# Fitting a nanobody to an acidic patch on a lectin

How does a protein grip a surface that mixes negative charges with oily side chains? Carboxylates are costly to pull out of water unless they get polar partners, while hydrophobic groups need a close fit. That is the problem posed by this site on the galactose-specific, nattectin-like lectin of Neocloeon triangulifer.

The target sequence, possibly one domain of the protein: MKTKGATLIILCICIAGFLPGNGKADSAIGAVVELMISNCVKVYDRLNIGVTETGTYLFTTQYLTWDEARQYCKGLGLELATTDTKLKTDVIFEEALDKFKNETARFWTSGSDKGRKPGKFFWSNGNALNESLWLSGQPKNVNDKEPSCITLRKGGLGDCPCSVRRRTVCEYIE

The starting binder, a nanobody of 114 residues: QVQLVESGGGLVQVGGSLRLSCVVSGSTVRFATFGWYRQAPGKRREMVADIKFANRTKYAGSVKGRFTISRDNAKKTSYLQMNNVKPEDTGVYYCRLRKTGEYWGQGTQVTVSS

Folding the sequences together gives this model.
Amino acid sequence: MKTKGATLIILCICIAGFLPGNGKADSAIGAVVELMISNCVKVYDRLNIGVTETGTYLFTTQYLTWDEARQYCKGLGLELATTDTKLKTDVIFEEALDKFKNETARFWTSGSDKGRKPGKFFWSNGNALNESLWLSGQPKNVNDKEPSCITLRKGGLGDCPCSVRRRTVCEYIE
Amino acid sequence: QVQLVESGGGLVQVGGSLRLSCVVSGSTVRFATFGWYRQAPGKRREMVADIKFANRTKYAGSVKGRFTISRDNAKKTSYLQMNNVKPEDTGVYYCRLRKTGEYWGQGTQVTVSS
């Protein structure tokens, strides 16, 4: 099984961690590892990559339709983020807020009702949306003319027509 | 089972200093976020400080410049150094760990006396 978030951390440690004689974990080796991890996080921050408790995420600045966003993430070997728990919604948006300083920002996620009855939302992993994750008054763009897609927002989820252009959060798949 | 135990609370004079500790057992902490929150009688629990992975910190405006949050991952411990304390700093201080879930300690009382 692929460990996407751990893979990024491992790659970063491997680049900085070509240190000889690391067969034991003493305080000096531990301090070097902590410094290397901290420096890797600074590099990732400059690339809009957030390493968090719930995984590793790439935040885009460009505005894309949902289908364009999905292809963008896949082209990088990533997926649109699945924000299927309260913890993930909170942690991912907190990271986005730290990077962009914009409380009203909206980011495409993997959730949509494409190919389903209007208003029946599913994540890319095939699981149905937990309705408790909607912000008050959401969803509000469900109709039978075009599909609706899920955006990550401050405090929870909302929907937009999949044809609207939004920023994107991609998830490293583990 | 994840447990958080706060310590270091007590009575402190206005303008004095106090250091709170939060020790975690039953979980790793390296990639987790520690938080310190406080609750005065009759008030809501409020954020005081957070320290994220790679030592990124945030502070409530009311404590910025006076309080310092830190962590020691080897000891699974977070610290809150409280300097130049004021009467309004009185309350129960809670440690929070955010990882796969959200975990809270039982709290430690801080009382600032004149």
């Amino acid at each position: 099984m692929k460990t996407k978030g751990a893979t990024l951390i491992i790659l970063c440690i491997c680049i900085a961690g070509f240190l000889p004689g690391n067969g034991k974990a003493d305080s000096a080796i531990g301090a070097v590892v902590e410094l290397m991890i901290s420096n890797c996080v600074k590099v990732y921050d400059r690339l809009n990559i957030g390493v968090t408790e719930t995984g590793t995420y790439l935040f885009t600045t460009q505005y894309l339709t949902w289908d364009e966003a999905r292809q963008y993430c896949k082209g990088l070997g990533l997926e649109l983020a699945t924000t299927d728990t309260k913890l993930k919604t909170d942690v991912i948006f907190e990271e986005a807020l730290d990077k962009f300083k914009n409380e009203t920002a909206r980011f495409w996620t993997s959730g949509s009702d494409k190919g389903r009855k209007p208003g029946k939302f599913f994540w890319s992993n095939g699981n149905a949306l937990n309705e408790s994750l909607w912000l008050s008054g959401q969803p509000k763009n469900v109709n039978d003319k075009e599909p609706s897609c899920i955006t990550l927002r401050k405090g929870g989820l909302g929907d937009c027509p999949c044809s609207v252009r939004r920023r994107t959060v991609c998830e490293y798949i583990e | 089972q994840v447990q958080l135990v706060e310590s270091g609370g007590g009575l402190v004079q206005v303008g004095g200093s106090l250091r709170l500790s939060c020790v975690v057992s039953g979980s790793t902490v390296r990639f987790a976020t520690f938080g310190w929150y406080r609750q005065a009688p009759g008030k809501r629990r409020e954020m005081v400080a957070d320290i994220k992975f790679a030592n990124r910190t945030k502070y409530a405006g009311s404590v910025k410049g006076r309080f310092t949050i830190s962590r020691d991952n080897a000891k699974k411990t977070s610290y809150l150094q409280m300097n130049n304390v004021k009467p309004e700093d009185t309350g129960v201080y809670y440690c929070r760990l955010r990882k796969t879930g959200e975990y809270w300690g039982q709290g430690t009382q801080v009382t600032v006396s004149s």

Nothing here is measured: every structure and every effect on binding is predicted. Residues are numbered sequentially along each chain, without an antibody numbering scheme. Each trial makes one swap in the baseline, the best binder so far.

## The arginines of CDR1 and CDR3

Trial 1. R to K at position 30, in CDR1: good idea or bad idea for binding?

Result: Bad idea; predicted binding drops. The binder's R30 forms a salt bridge with the target's E34, and the lysine variant cannot be placed reliably. Positive charge alone seems insufficient here, and R30 stays.

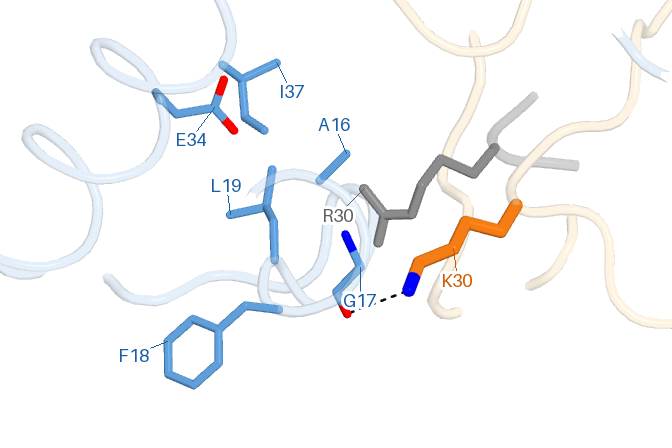
R to K at position 30, with the old side chain gray, the new one orange, and target residues, including L19 and E34, blue. Each close-up shows one of several predicted models, with close polar atoms joined by dashes; the text follows the consensus of the predictions, so the two can differ.

Trial 2. Would R to K at position 98, in CDR3, disrupt binding?

Result: Yes, binding is predicted to suffer. The binder's R98 pairs with the target's E53 and E94 while resting against L87 and V91. Lysine yields no dependable pose, perhaps because its small charged tip cannot span both glutamates as arginine's broad guanidinium does.

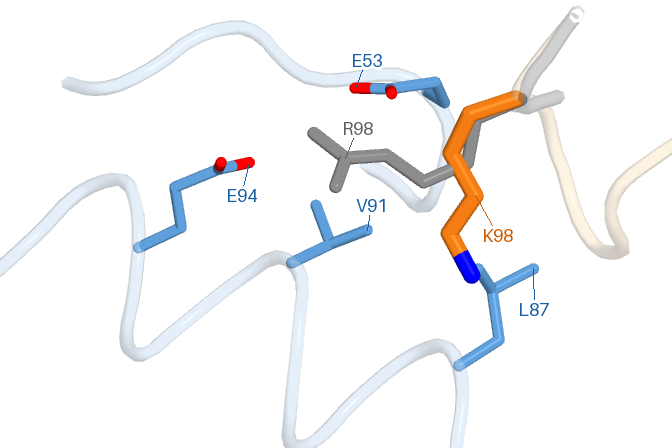
R to K at position 98, overlaid on the earlier pose beside target E53, L87, V91 and E94.

Trial 3. If a variant with T to D at position 100 were built, would it beat the baseline?

Result: Most likely, yes, according to the prediction. Both side chains at this CDR3 position only graze the target's L87, so the contacts do not explain the gain. D100 joins the baseline.

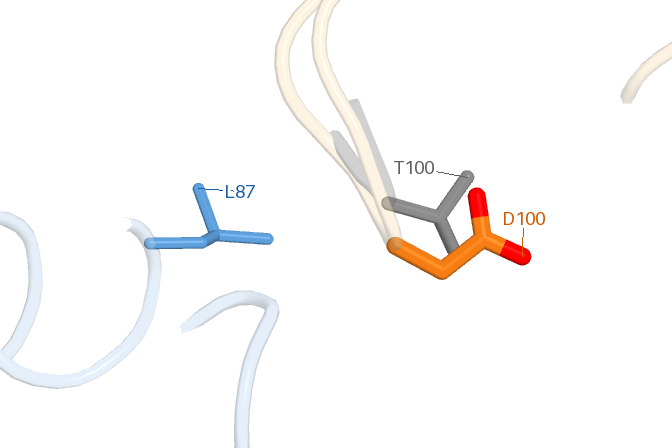
T to D at position 100, near target L87.

## Around the target's E94

Trial 4. Would D to Y at position 50, in CDR2, tighten or loosen the grip?

Result: Neither, likely; predicted binding is about the same. The binder's D50 sits near the target's E94, negative beside negative. Tyrosine instead lies against E94 and hydrogen-bonds to target D98. Meanwhile, binder R56 gains a hydrogen bond to the backbone of target V51 and loses a like-charge encounter with target K99. These attractive changes bring no clear benefit, so D50 stays.

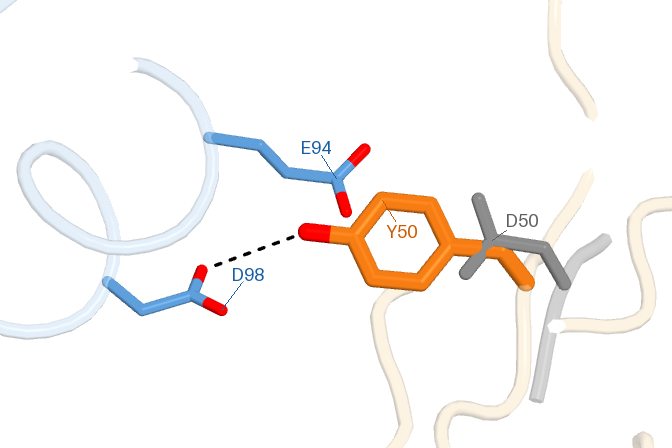
D to Y at position 50, with target E94 and D98.

Trial 5. With D100 in place, does R to K at position 98 make a poorer binder than the baseline?

Result: Yes, a far poorer one in the prediction. Arginine nestles against the target's E53, L87 and V91 and forms salt bridges with E53 and E94. The lysine variant again finds no convincing way to sit on the target.

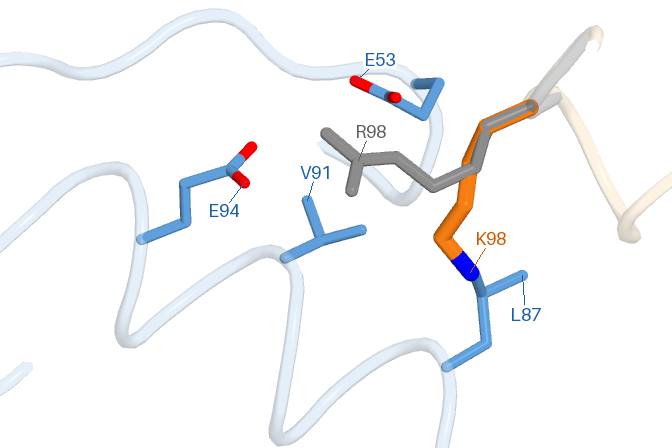
R to K at position 98, laid onto the earlier pose among target E53, L87, V91 and E94.

Trial 6. Is a variant with R to H at position 98 expected to keep, gain or lose binding?

Result: It is expected to lose a great deal. Arginine's hold on the target's E53 and E94 gives way to an uncertain pose. Histidine is shorter and mostly uncharged at neutral pH, so it probably lacks both the reach and the charge. R98 stays.

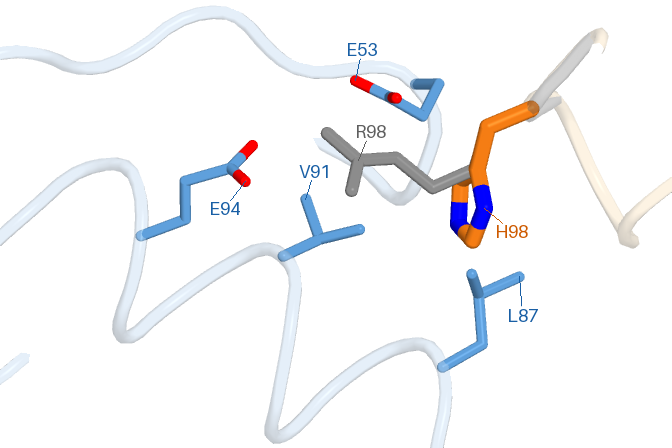
R to H at position 98, overlaid on the earlier pose with target E53, L87, V91 and E94.

## Nonpolar contacts in CDR2 and CDR1

Trial 7. A to L at position 54, in CDR2: good idea or bad idea?

Result: Bad idea; modelled binding weakens. Alanine touches the target's V41, and leucine reaches Y44 as well, but the pose shifts. Binder R30 and F31 pick up contacts with target G17 and I13, respectively, while R30 loses its salt bridge to E34 and binder F53 leaves V41. The added bulk may cost more than it earns, and the swap is dropped.

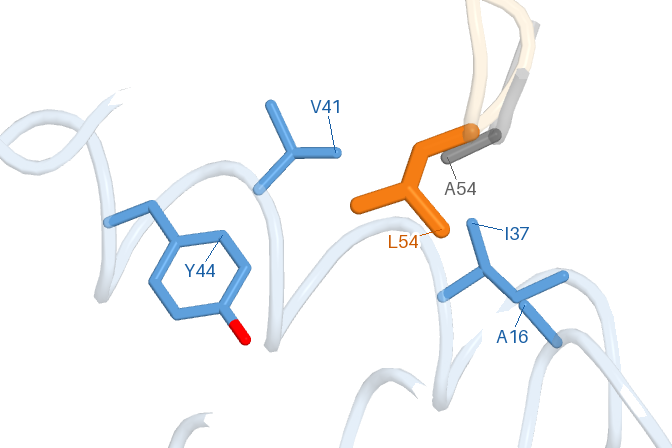
A to L at position 54, with the old binder laid onto the new pose near target V41 and Y44.

Trial 8. Would F to R at position 31, in CDR1, disrupt binding?

Result: No, it enhances predicted binding. Phenylalanine leans on the target's I9. Arginine instead hydrogen-bonds to the target's T56 and the backbone of T52, and forms a salt bridge with E174. Its length and hydrogen-bond donors appear to suit this polar patch. R31 enters the baseline.

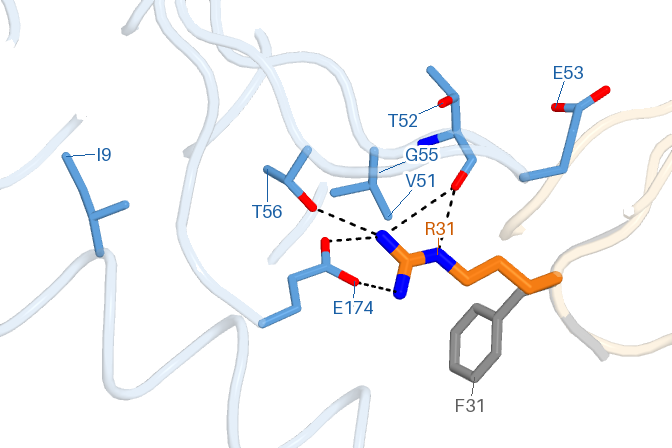
F to R at position 31, with target I9, T52, T56 and E174.

## Partners for the target's carboxylates

Trial 9. Suppose a variant with K to Y at position 52, in CDR2, were built: would it beat the baseline?

Result: Probably not; it is predicted to fall far short. In this baseline, binder K52 forms salt bridges with the target's E94, E95 and D98. With tyrosine, no trustworthy pose emerges. A bulky, neutral ring is presumably a poor replacement for a positive charge among these acids.

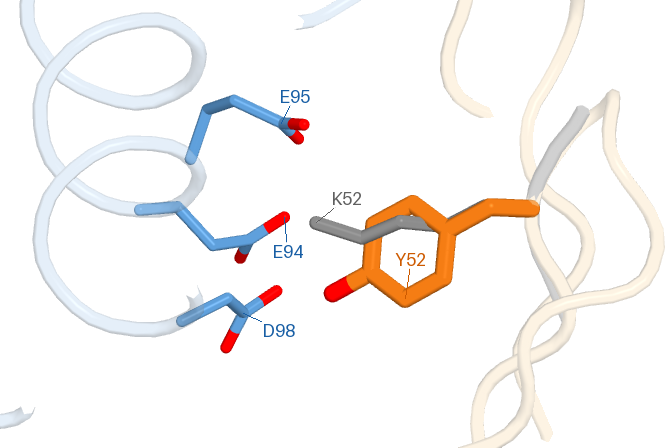
K to Y at position 52, laid onto the earlier pose beside target E94, E95 and D98.

Trial 10. Would T to N at position 33, in CDR1, tighten or loosen the grip?

Result: Loosen it sharply, the prediction says. Binder T33 hydrogen-bonds to the target's E53, and the asparagine variant has no reliable placement. Asparagine can also donate hydrogen bonds, so threonine's particular shape and reach may be what counts. T33 stays.

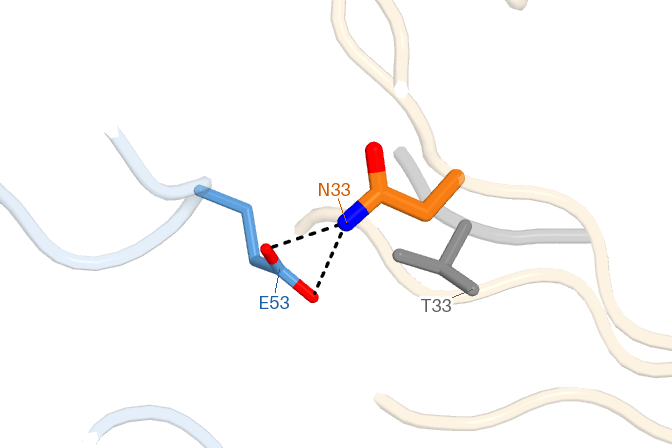
T to N at position 33, next to target E53.

Trial 11. Now that the baseline carries R31, does R to K at position 98 give a poorer binder?

Result: Yes, computed binding is much poorer. Arginine still links the target's E53 and E94 and covers L87 and V91, whereas lysine leaves the pose unresolved. The new CDR1 contacts apparently cannot compensate.

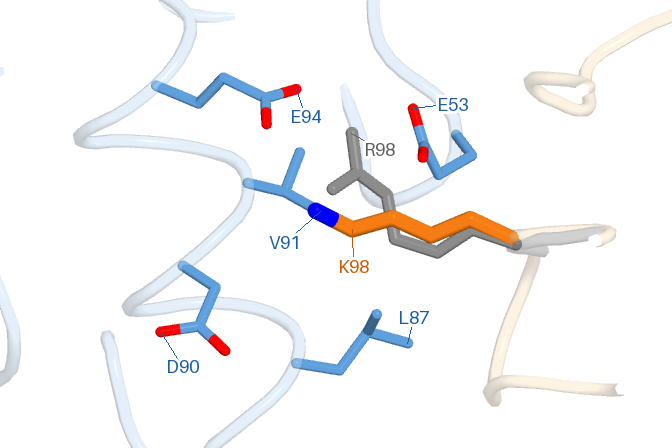
R to K at position 98, overlaid on the earlier pose with target E53, L87, D90, V91 and E94.

## CDR2 and CDR3 against the target's helices

Trial 12. Should we expect A to G at position 54 to keep, gain or lose binding?

Result: A gain is predicted. Alanine's contact with the target's V41 is replaced by a hydrogen bond from the binder's backbone to target S38. Having no side chain, glycine may let the loop approach or bend in a way that alanine hinders. G54 is carried forward.

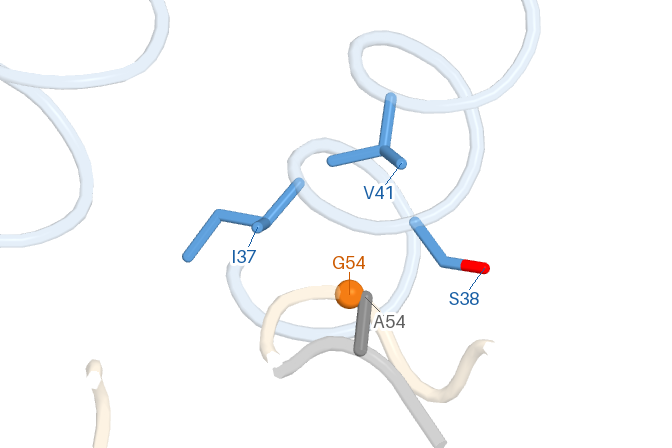
A to G at position 54, beside target I37, S38 and V41.

Trial 13. R to K at position 98, on the G54 baseline: good idea or bad idea?

Result: Bad idea; predicted binding drops steeply. This time there is a pose to inspect. Lysine keeps the packing against target E53, L87 and V91 and the salt bridge to E94, but loses the salt bridge to E53. Binder R31 also stops packing against target T52. This supports the inference that arginine matters because it engages both glutamates at once.

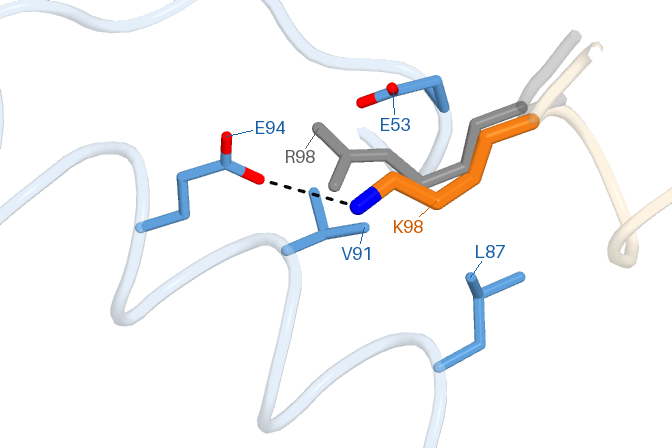
R to K at position 98, surrounded by target E53, L87, V91 and E94.

Trial 14. Would G to L at position 54 disrupt binding?

Result: Yes, modelled binding declines. Leucine trades the hydrogen bond to the target's S38 for contacts with C12, I37, V41 and Y44, and the binder moves. Binder R56 gains a hydrogen bond to the backbone of target V51, but binder R30 loses target L19 and E34, and binder K52 loses its salt bridge to target D98. Extra local packing again seems to come at the expense of contacts elsewhere.

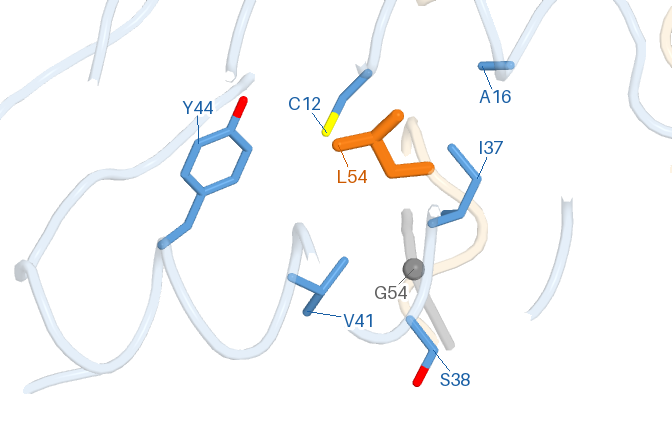
G to L at position 54, with target C12, I37, S38, V41 and Y44.

Trial 15. If built, would a variant with G to Y at position 54 outdo the baseline?

Result: Probably not; its predicted binding is far weaker. Tyrosine gives up the bond to target S38, lies against V41 and V51, and hydrogen-bonds to the V51 backbone. The pose shifts, and binder R56 gains a salt bridge to target D45. However, binder R30 comes off target L19, and binder R31 loses its packing on T52 and its hydrogen bond to the G55 backbone. The ring probably needs more room than the baseline pose allows, so G54 stays.

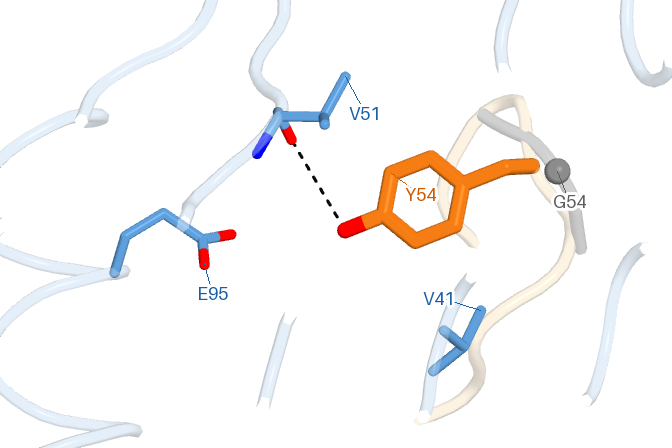
G to Y at position 54, with the old binder laid onto the new pose near target V41, V51 and E95.

## CDR1 beside the target's strands

Trial 16. Would R to K at position 31 tighten or loosen the grip?

Result: It is predicted to loosen it. Arginine hydrogen-bonds to the target's T56 and the backbones of T52 and G55, rests on T52, and pairs with E174. Lysine merely brushes target V51, T52 and E53. Its single amino group apparently cannot reproduce that network, and R31 stays.

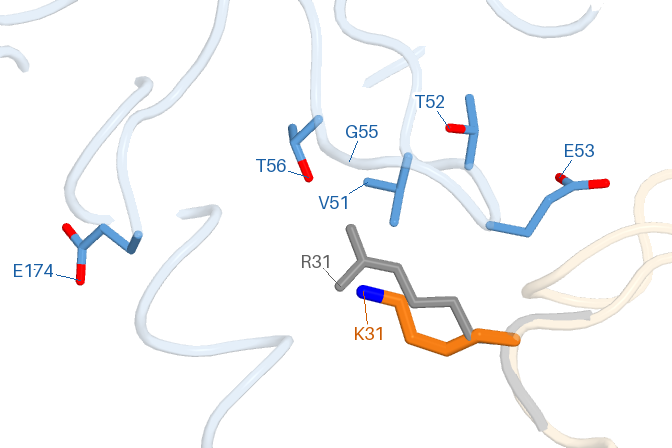
R to K at position 31, with target T52, G55, T56 and E174.

## What this target wants

The best design overall is the one from trial 12. It combines T to D at position 100, F to R at position 31 and A to G at position 54. It is predicted to bind far better than the starting design, and its interface is modelled with confidence.

The final sequence: QVQLVESGGGLVQVGGSLRLSCVVSGSTVRRATFGWYRQAPGKRREMVADIKFGNRTKYAGSVKGRFTISRDNAKKTSYLQMNNVKPEDTGVYYCRLRKDGEYWGQGTQVTVSS

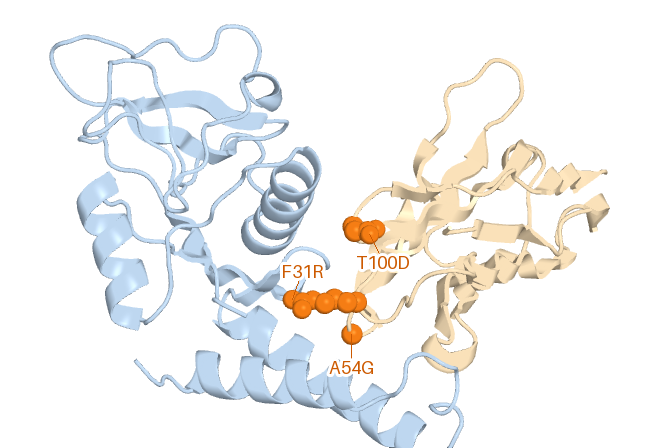
The whole final complex, with the target pale blue, the binder pale orange, and the side chains that differ from the start as orange spheres.

The predictions favor arginine at three binder positions: R98 between the target's E53 and E94, R31 at its T52, G55, T56 and E174 patch, and R30 beside its E34. They also favor keeping the binder's positive K52 near target E94 and D98, and its small, hydroxyl-bearing T33 on target E53. Glycine does best among the residues tried at position 54, where the backbone meets target S38. Aspartate is preferred to threonine at position 100 for no evident reason, while position 50 accepts either aspartate or tyrosine.

Other binder residues contribute contacts but are untested. F53 covers the target's hydrophobic I37, V41 and V51, while R56 and K58 add salt bridges to its acidic helix. In the framework, N73 reaches target E34, and A74 meets target G23 and A25.

The predictions argue against bulk at position 54, tyrosine at 52, asparagine at 33 and histidine at 98. They also warn against treating lysine as a stand-in for arginine at 30, 31 or 98: on this surface, the shape of a charged group seems to matter along with its sign.